# Mutations in an antibody Fv modelled against ribosomal silencing factor RsfS

## Starting design

The starting design was an antibody Fv positioned against the bacterial ribosomal silencing factor RsfS through its heavy chain. All structures and mutational effects described here were predicted by a structural model and have not been verified experimentally.

Target sequence: MDRGQEKAISAAQAAARKKALDVTVLDVKGIFPAADYFVICSGRNANHLAAIAREVEDEIRKSRDGYFKREGIPESGWVLLDCGDVVVHIFSQEARAFYDLESLWGDSRVIFQSF

Starting Fv: VH: EVQLVESGGGLVQPGGSLRLSCAASGFTFDLYALNWVRQAPGKGLEWVGEIRSEEDSYTTHYAESVKGRFTISRDDSKNSLYLQMNSLKTEDTAVYYCARSASGRILRMILEKQGNPWGQGTTVTVSS VL: DIVMTQTPLSLSVTPGQPASISCKSSQSLLDSDDDTLLNWVLQKPGQSPQRLIYEASNRSSGVPDRFSGSGSGTDFTLKISRVEAEDVGVYYCMQSLEPLTFGQGTKLEIK

The two are predicted to dock like this:
């Protein structure tokens, strides 16, 4: 398991600990130019998105290369954590269905899926 | 689906003013920078200006041809972008489009992969 | 401002034949992340512009694979392997490294 995959799974587990919905890890190597893995999950409301984001951020900080850049805000329904080779997407259920990132990049491989 | 709908265009005399609006839906408006782009009759595309997101302190930038005459603003609570045009000239006659852009690398690539975020345009005619 | 220069400004192509459009920028479009911020957009008659190619060579969703982009630095090319009737319109290259600037446009017509 490469370092990026380990980071993606750890981020997914952190999201799951905060009861994130439908946590999915996609392998996007060779498909998305800027990263190797997407972690995609949902929350019920803005407060839940914020809680998921904080837990994932804390988990990423424990890694050796624990850098991340946060984009978006929970009230908008999409919080994005750019962790280098891993990108974490924390959506409202409505935004996730609309953006449908899982389909946007065609035949990406699901590595991990909860719920 | 992503929708951007421009409005407020019309016929105005040189020296007059107009205010254009762009109503947005179907995306997380707060995350994006927003642009005005215009196209004079029979001509190519010309960037007018941008306003950045709250994260970037709502900074604005303008094409030299419109500096001091045009003002861009946004209201994130209404998912709306505005262009206040003052001291209009006949050279400002064009179809005006709004379009989103992104400064973050990942958000930019997602936007670009999704394709065209442009509106249908609103026509401004400046003539005596 | 970054000046974008397209050639040719007009193309007339027999259906099924290839087409090629060149775009040159007045400076490199490579950013600090080594991304090339060059885009190709198409404006079909009576429509607003739509993106075809991003970061020099990547197709946007729904764009047929007969469209391809290439190039780096300051020299870029859009190719259509087999032109179809629906491809008519004006093609613009556009840079997004700085405030947006566009090439003059290349009008594609069917012979």
């Amino acid at each position: 398991m490469d370092r990026g995959q380990e980071k993606a799974i750890s981020a997914a587990q952190a999201a799951a600990r905060k009861k994130a919905l439908d946590v999915t890890v996609l392998d996007v190597k060779g498909i998305f130019p800027a990263a190797d893995y997407f972690v995609i999950c949902s929350g019920r409301n803005a407060n839940h998105l914020a809680a998921i984001a904080r837990e994932v951020e804390d988990e990423i900080r424990k890694s050796r290369d624990g850098y991340f850049k946060r984009e978006g805000i929970p009230e908008s329904g999409w919080v994005l954590l750019d962790c280098g080779d891993v990108v974490v997407h924390i959506f409202s259920q409505e935004a996730r269905a609309f953006y449908d990132l899982e389909s946007l990049w065609g035949d990406s491989r699901v590595i991990f899926q909860s719920f | 689906e992503v929708q951007l709908v421009e409005s407020g265009g019309g016929l105005v005399q040189p020296g007059g003013s107009l205010r254009l609006s762009c109503a947005a839906s179907g995306f997380t408006f707060d995350l994006y920078a927003l642009n005005w782009v215009r196209q004079a009759p029979g001509k190519g595309l010309e960037w007018v200006g941008e306003i950045r997101s709250e994260e970037d302190s709502y900074t604005t930038h303008y094409a030299e041809s419109v500096k001091g005459r045009f003002t861009i603003s946004r209201d994130d609570s209404k998912n709306s972008l505005y262009l206040q045009m003052n001291s209009l000239k006949t050279e400002d006659t064009a179809v005006y489009y709004c379009a989103r852009s992104a400064s973050g690398r990942i958000l930019r690539m997602i936007l670009e992969k999704q394709g065209n975020p442009w509106g249908q345009g609103t026509t401004v005619t400046v003539s005596s | 401002d970054i000046v974008m220069t397209q050639t040719p400004l007009s193309l007339s192509v027999t259906p099924g034949q290839p087409a090629s459009i060149s775009c040159k920028s007045s400076q490199s479009l490579l950013d600090s992340d080594d991304d090339t911020l060059l885009n190709w957009v198409l404006q079909k008659p009576g429509q607003s512009p739509q993106r075809l190619i991003y970061e020099a060579s990547n197709r946007s969703s729904g764009v047929p694979d007969r469209f391809s982009g290439s190039g780096s630095g300051t020299d870029f090319t859009l190719k259509i392997s087999r032109v179809e009737a629906e491809d008519v319109g004006v093609y613009y290259c556009m840079q997004s490294l700085e405030p947006l600037t566009f090439g003059q446009g290349t009008k594609l017509e069917i012979k």

Binder residues are marked HC (heavy chain) or LC (light chain), and unmarked residues belong to RsfS. Numbering is sequential along each chain.

In CDR-H3, HC Ile106 rested against Phe32, Leu80, Asp82 and Val87 of the target, HC Leu107 against Trp78, and HC Ile110 against Trp78, Leu101 and Trp105. CDR-H1 lay alongside, with HC Thr28 hydrogen-bonded to Tyr99. Each design was made from, and compared with, the best one so far, termed the parent sequence.

## LC Y54F

LC Y54F was predicted to leave the Fv binding RsfS about as tightly as before. The mutation removed a hydroxyl from a framework position where neither ring made steady contact with the target. HC Ile110 lost its contact with Trp105 at no apparent cost, and the parent sequence was retained.

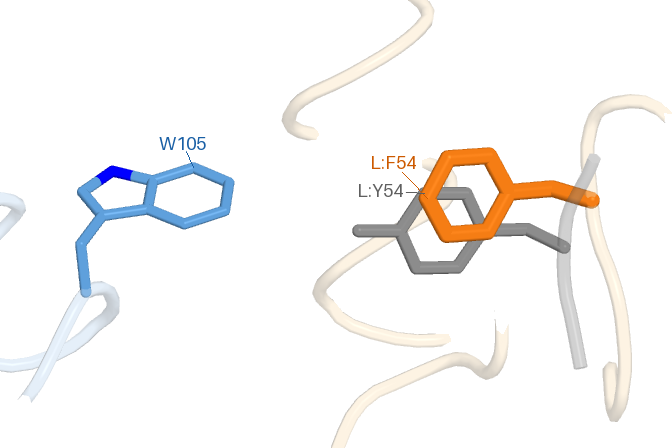
LC Y54F is shown with Trp105, with the old side chain in gray, the new one in orange and the target in blue. In every panel, a dashed line is a polar contact in that particular model; the text goes by what most predictions agree on, which may be fewer bonds.

## HC R105F, L107F and I110V

The complex bearing HC R105F, L107F and I110V was expected to be far looser than that of the parent sequence. The original CDR-H3 residues had touched Ala34, Trp78, Leu101 and Trp105, but the mutant could not be placed reliably. Added aromatic bulk may have disrupted the loop's fit, although no single mutation could be blamed. None was kept.

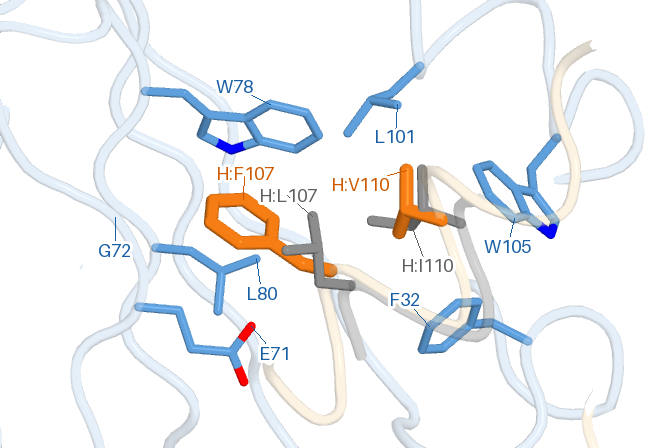
HC I110V and L107F are shown with target residues including Phe32, Trp78, Leu80 and Leu101.

## HC T28N, Y58L and I110L

The HC T28N, Y58L and I110L variant was predicted to bind less strongly and was set aside. HC Asn28 kept the backbone hydrogen bond to Tyr99 but lacked threonine's side-chain bond and its contact with Ser76. HC Leu110 exchanged Leu101 for Phe32, while HC position 58 in CDR-H2 stayed out of contact. Either the missing bond or the altered packing could have outweighed contacts gained elsewhere.

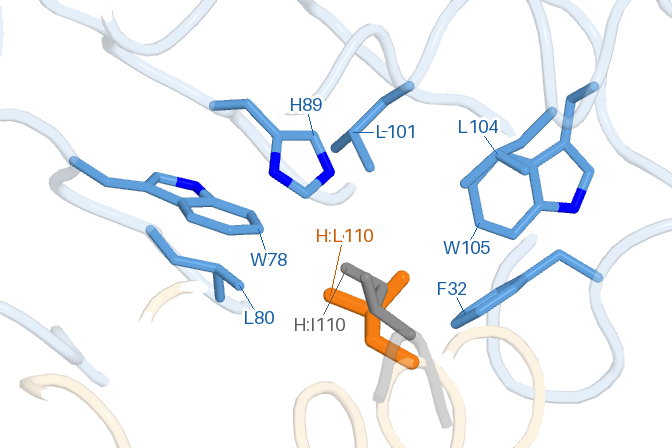
HC I110L is shown with target residues including Phe32, Trp78, Leu101 and Trp105.

## HC L107D

As modelled, HC L107D left the Fv binding far less tightly. The leucine had lain against Trp78 on a target strand, whereas the aspartate variant had no dependable bound arrangement. Burying a carboxylate beside an indole ring would sacrifice hydration as well as nonpolar contact, a plausible cause. Leucine was retained.

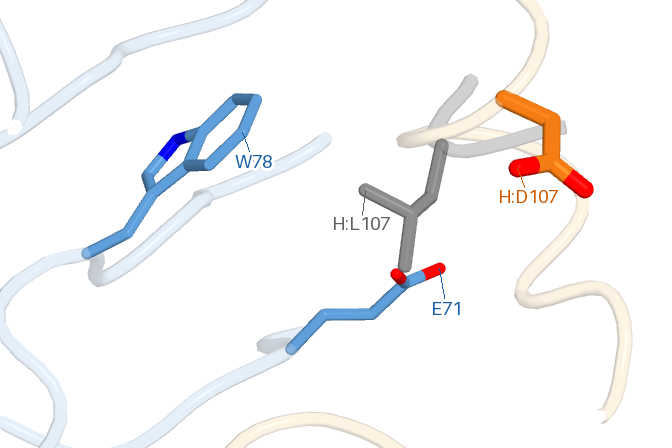
HC L107D is shown with Glu71 and Trp78 of RsfS.

## HC E54L and S101K with LC L37M

With HC E54L, HC S101K and LC L37M, the complex was predicted to be tighter, and this design became the parent sequence. In CDR-H2, HC Leu54 reached the nonpolar loop residue Ile73, where glutamate had made no lasting contact. The other mutated positions did not engage RsfS.

Elsewhere, HC Arg105 gained a salt bridge to Asp82 and hydrogen bonds to the backbone of Ala34 and Gly84, while HC Lys113 and HC Gln114 left Leu104. Both the new packing and the arginine network may have helped, but the mutations were not tested separately.

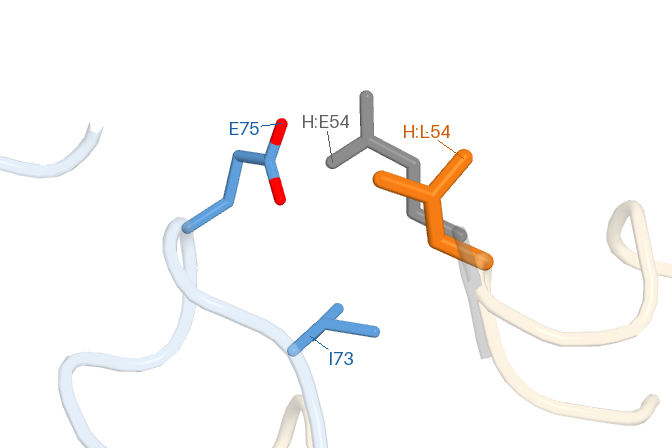
HC E54L is shown with Ile73 and Glu75 of RsfS, with the old binder superposed on the new pose.

## HC D30M, R105Y and M109K

The HC D30M, R105Y and M109K variant was expected to bind about as strongly as the parent sequence and was not adopted. HC Met30 extended a CDR-H1 contact with Ser76 to Ile73 and Glu75. HC Tyr105 leaned on Ala34 but lacked arginine's side-chain bonds, and HC Lys109 kept Phe32 while losing Pro33 and Ala34. A salt bridge from LC Asp33 to Lys69 also disappeared. Gains and losses may have cancelled.

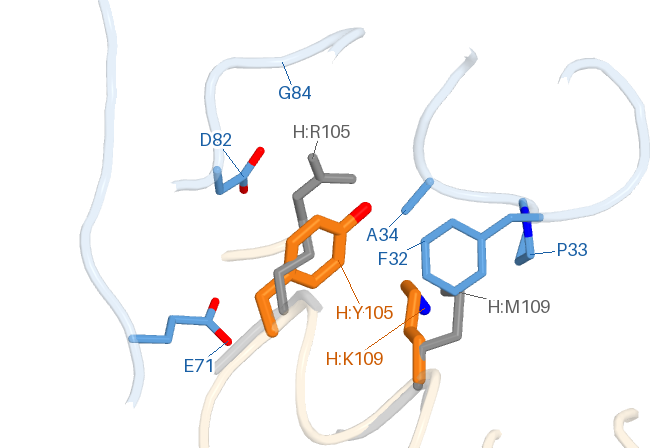
HC R105Y and M109K are shown with target residues including Phe32, Ala34 and Asp82.

## HC E55N, I106N and K113L

Together, HC E55N, I106N and K113L were predicted to weaken binding, and they were dropped. HC Asn106 formed hydrogen bonds to Glu71 and Asp82 but gave up isoleucine's contacts with Phe32 and Val87, and the neighbouring HC Arg105 network was lost. HC Asn55 still met Ile73, while HC Leu113 lost a marginal contact with Trp105. The new polar bonds apparently did not repay these losses.

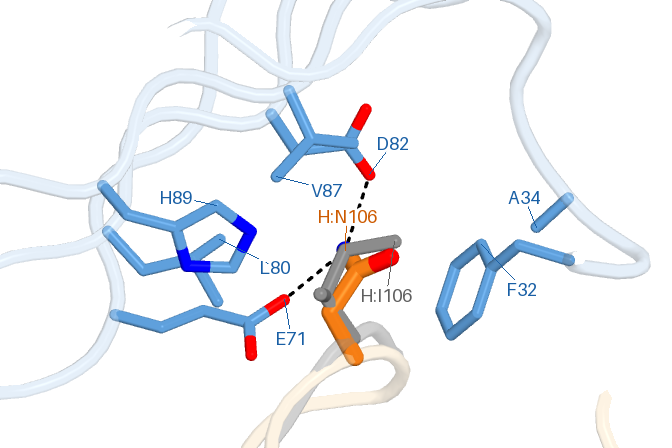
HC I106N is shown with target residues including Phe32, Glu71, Asp82 and Val87.

## HC R105Y

The complex bearing HC R105Y alone was computed to be looser than that of the parent sequence. Tyrosine preserved a main-chain hydrogen bond to Glu71 and touched Ala34. Its neutral ring, however, did not replace a guanidinium group that had paired with Asp82 and bonded to the backbone of Ala34 and Gly84. This plausibly explained the decline, and arginine was kept.

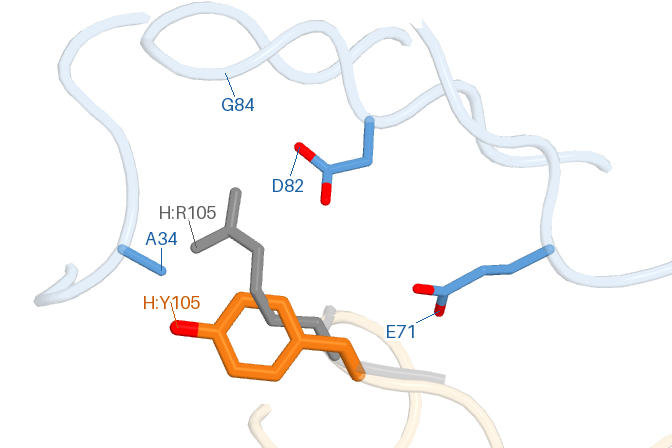
HC R105Y is shown with Ala34, Glu71, Asp82 and Gly84 of RsfS.

## HC L107V

The HC L107V variant was predicted to bind far less strongly and was discarded. Valine kept the backbone bond to Glu71 but lost leucine's packing against Glu71, Trp78 and Leu80, and HC Arg105 released Ala34 and Gly84. Taken with the aspartate result, this suggested that the site required leucine's reach and shape as well as its nonpolar character.

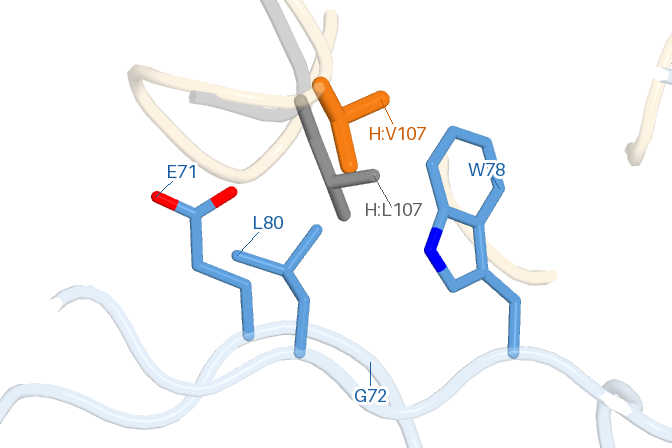
HC L107V is shown with Glu71, Gly72, Trp78 and Leu80 of RsfS.

## HC I106H and M109V with LC D33Y

HC I106H, HC M109V and LC D33Y were expected to leave the Fv binding far less tightly, and none was kept. HC His106 retained most of isoleucine's partners, but the adjacent HC Arg105 lost its side-chain bonds. The shorter HC Val109 reached only Phe32, and in CDR-L1, LC Tyr33 replaced the salt bridge to Lys69 with a hydrogen bond. Any of these changes could have contributed.

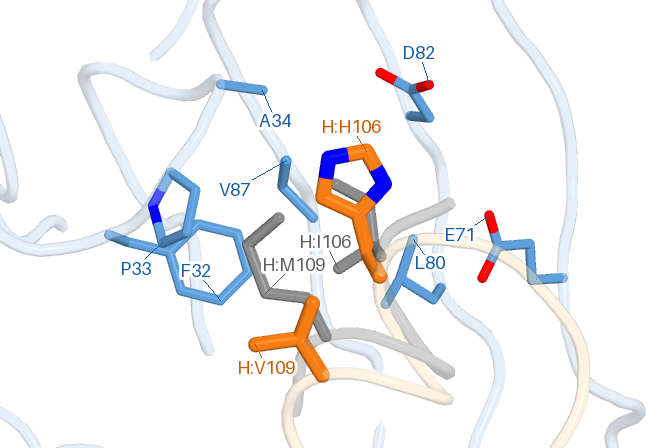
HC I106H and M109V are shown with target residues including Phe32, Ala34, Leu80 and Asp82.

## HC D30M

With HC D30M alone, the modelled complex was tighter, and this design became the parent sequence. Aspartate had touched only Ser76, whereas methionine also lay along Ile73 and Glu75, although HC Leu31 lost contact with Trp78. A longer, neutral side chain presumably covered more surface while removing a negative charge near Glu75.

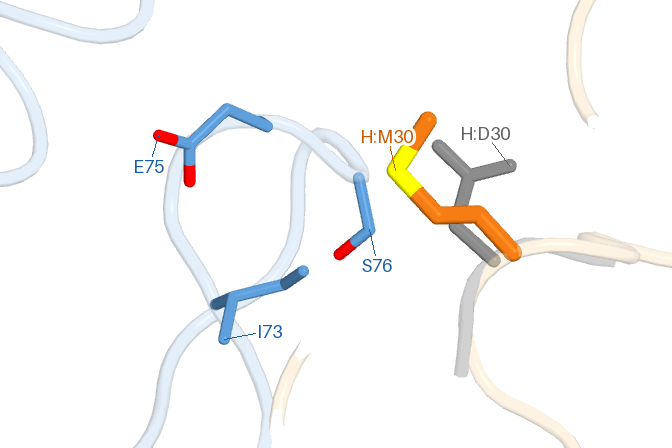
HC D30M is shown with Ile73, Glu75 and Ser76 of RsfS.

## HC E55Y and I110Q with LC S32D

The variant carrying HC E55Y, HC I110Q and LC S32D was predicted to bind far less strongly and was set aside. HC Gln110 kept Trp78 but lost Phe32 and Leu101, and its amide may have been poorly suited to this hydrophobic patch. HC Tyr55 lost glutamate's hydrogen bond to the Gly72 backbone, and LC Asp32 lost serine's glancing contact with Lys69.

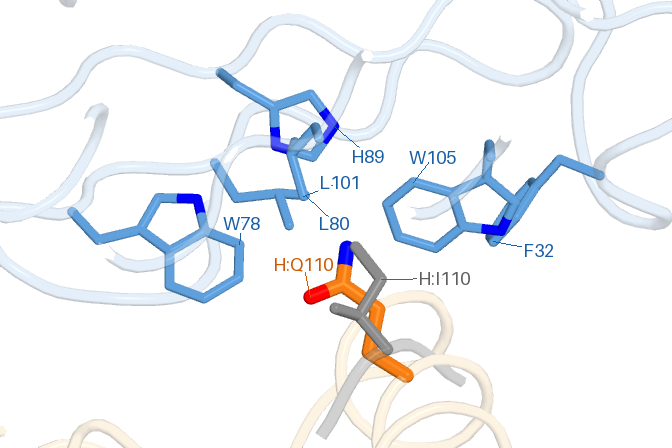
HC I110Q is shown with target residues including Phe32, Trp78 and Leu101.

## HC R105A

As modelled, HC R105A left the Fv binding less tightly, and it was not kept. Only the main-chain bond to Glu71 survived the truncation, and HC Ile110 also lost Leu101. Since both a small and a large neutral replacement had fared worse, arginine's value seemed to lie in its charge and hydrogen-bond donors.

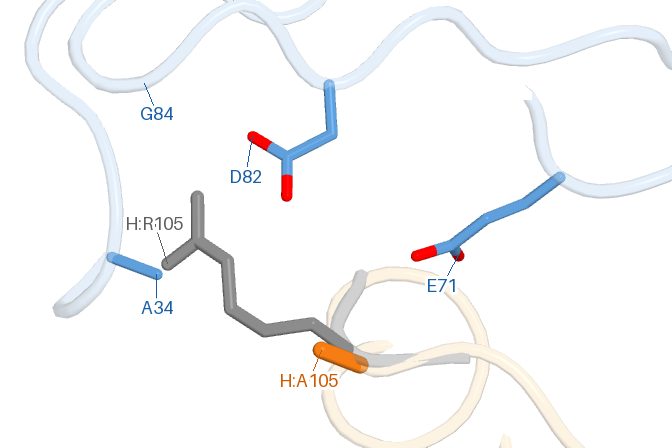
HC R105A is shown with Ala34, Glu71, Asp82 and Gly84 of RsfS.

## HC L111V

The complex bearing HC L111V was predicted to be far looser than that of the parent sequence. This CDR-H3 leucine had nestled against Trp78 and Tyr99, and valine, one carbon shorter, apparently could reach neither. Packing of HC Leu107 against Glu71 and HC Met109 against Pro33 also lapsed, suggesting a wider disturbance of the loop. Leucine was retained.

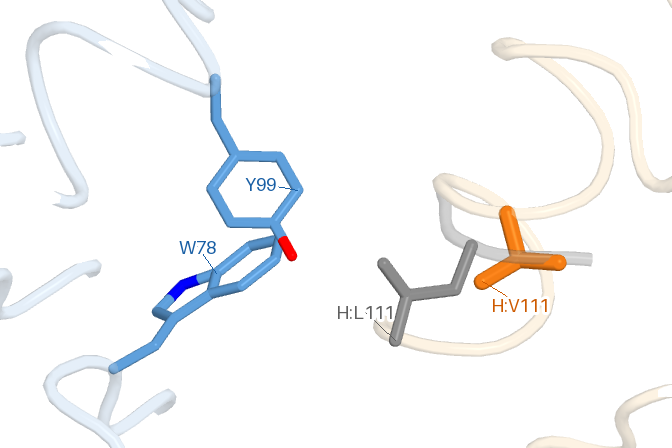
HC L111V is shown with Trp78 and Tyr99 of RsfS.

## HC E55Y

The HC E55Y variant was expected to bind about as strongly as the parent sequence, which was retained. Tyrosine stayed against Ile73 but lost the packing and hydrogen bond with Gly72, which therefore seemed dispensable. By inference, HC I110Q was the likeliest cause of the earlier large decline, although it had not been separated from LC S32D.

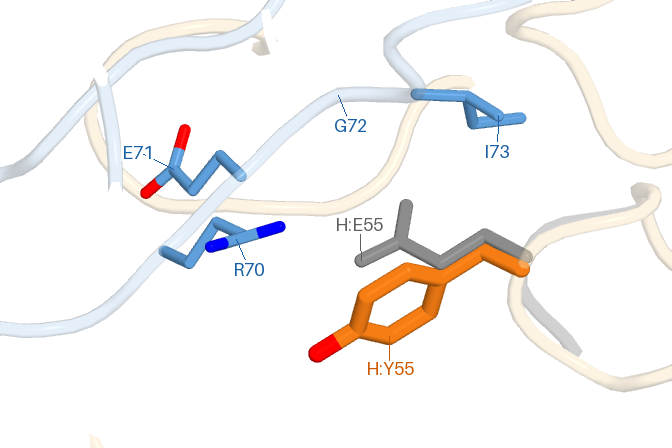
HC E55Y is shown with Arg70, Glu71, Gly72 and Ile73 of RsfS.

## HC M109K

HC M109K was predicted to leave the Fv binding more tightly, and it entered the parent sequence. Lysine lay against Phe32 and Ala34, presumably through its aliphatic stem, but lacked methionine's contact with Pro33. HC Lys113 also settled against Trp105. No new salt bridge appeared, and these modest changes did not clearly explain the gain.

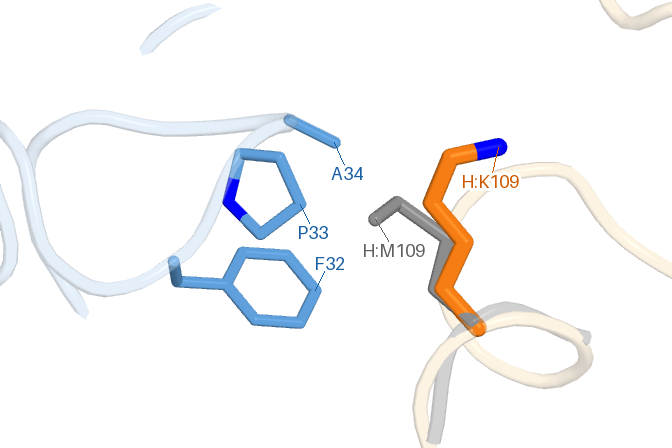
HC M109K is shown with Phe32, Pro33 and Ala34 of RsfS.

## HC M30N

With HC M30N, the complex was computed to be looser, and methionine was kept. Asparagine lost Ile73 and Glu75 and touched only Ser76, as the original aspartate had. Because asparagine is neutral, methionine's advantage appeared to involve length and nonpolar contact beyond the simple removal of charge.

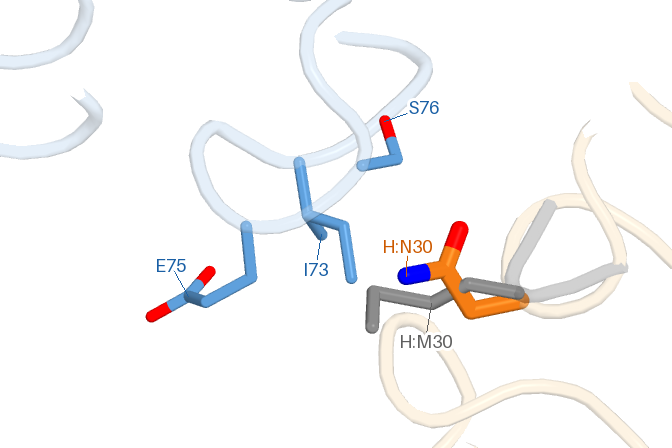
HC M30N is shown with Ile73, Glu75 and Ser76 of RsfS.

## Final design

The best design carried HC D30M, E54L, S101K and M109K with LC L37M. Its interface was modelled with confidence, and it was predicted to bind far more strongly than the starting Fv.

Final Fv: VH: EVQLVESGGGLVQPGGSLRLSCAASGFTFMLYALNWVRQAPGKGLEWVGEIRSLEDSYTTHYAESVKGRFTISRDDSKNSLYLQMNSLKTEDTAVYYCARKASGRILRKILEKQGNPWGQGTTVTVSS VL: DIVMTQTPLSLSVTPGQPASISCKSSQSLLDSDDDTMLNWVLQKPGQSPQRLIYEASNRSSGVPDRFSGSGSGTDFTLKISRVEAEDVGVYYCMQSLEPLTFGQGTKLEIK

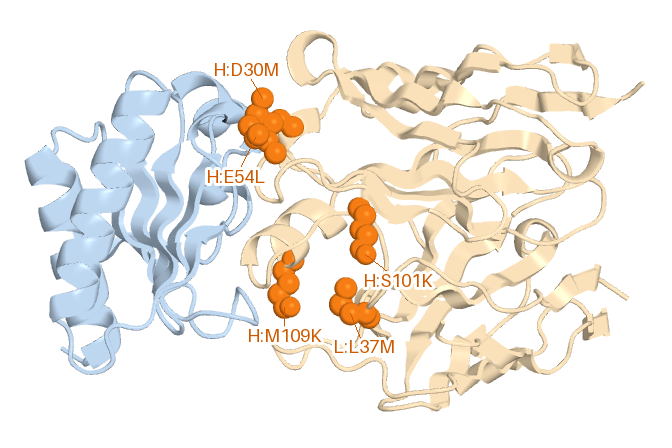
The final complex is shown with RsfS in pale blue, the Fv in pale orange and the side chains that differ from the start as orange spheres.

## What the predictions favored against RsfS

CDR-H3 carried the interface, bonding through its backbone to Glu71 and covering the hydrophobic surface formed by Phe32, Trp78, Leu80, Val87, Tyr99 and Leu101. The predictions favored large aliphatic side chains there: HC Ile106, HC Leu107, HC Ile110 and HC Leu111. Single mutations supported both leucines, whereas the isoleucines were changed only in combinations. Beside them, HC Arg105 supplied a positive charge for Asp82 and donors for the backbone of Ala34 and Gly84.

At the rim, the surface around Ile73 favored methionine at HC position 30 and possibly leucine at HC position 54. Lysine was preferred to methionine at HC position 109, and HC position 55 accepted glutamate or tyrosine. The predictions argued against short polar residues at HC position 30, replacing HC Arg105, shortening either core leucine, and introducing polar or charged groups into the hydrophobic centre.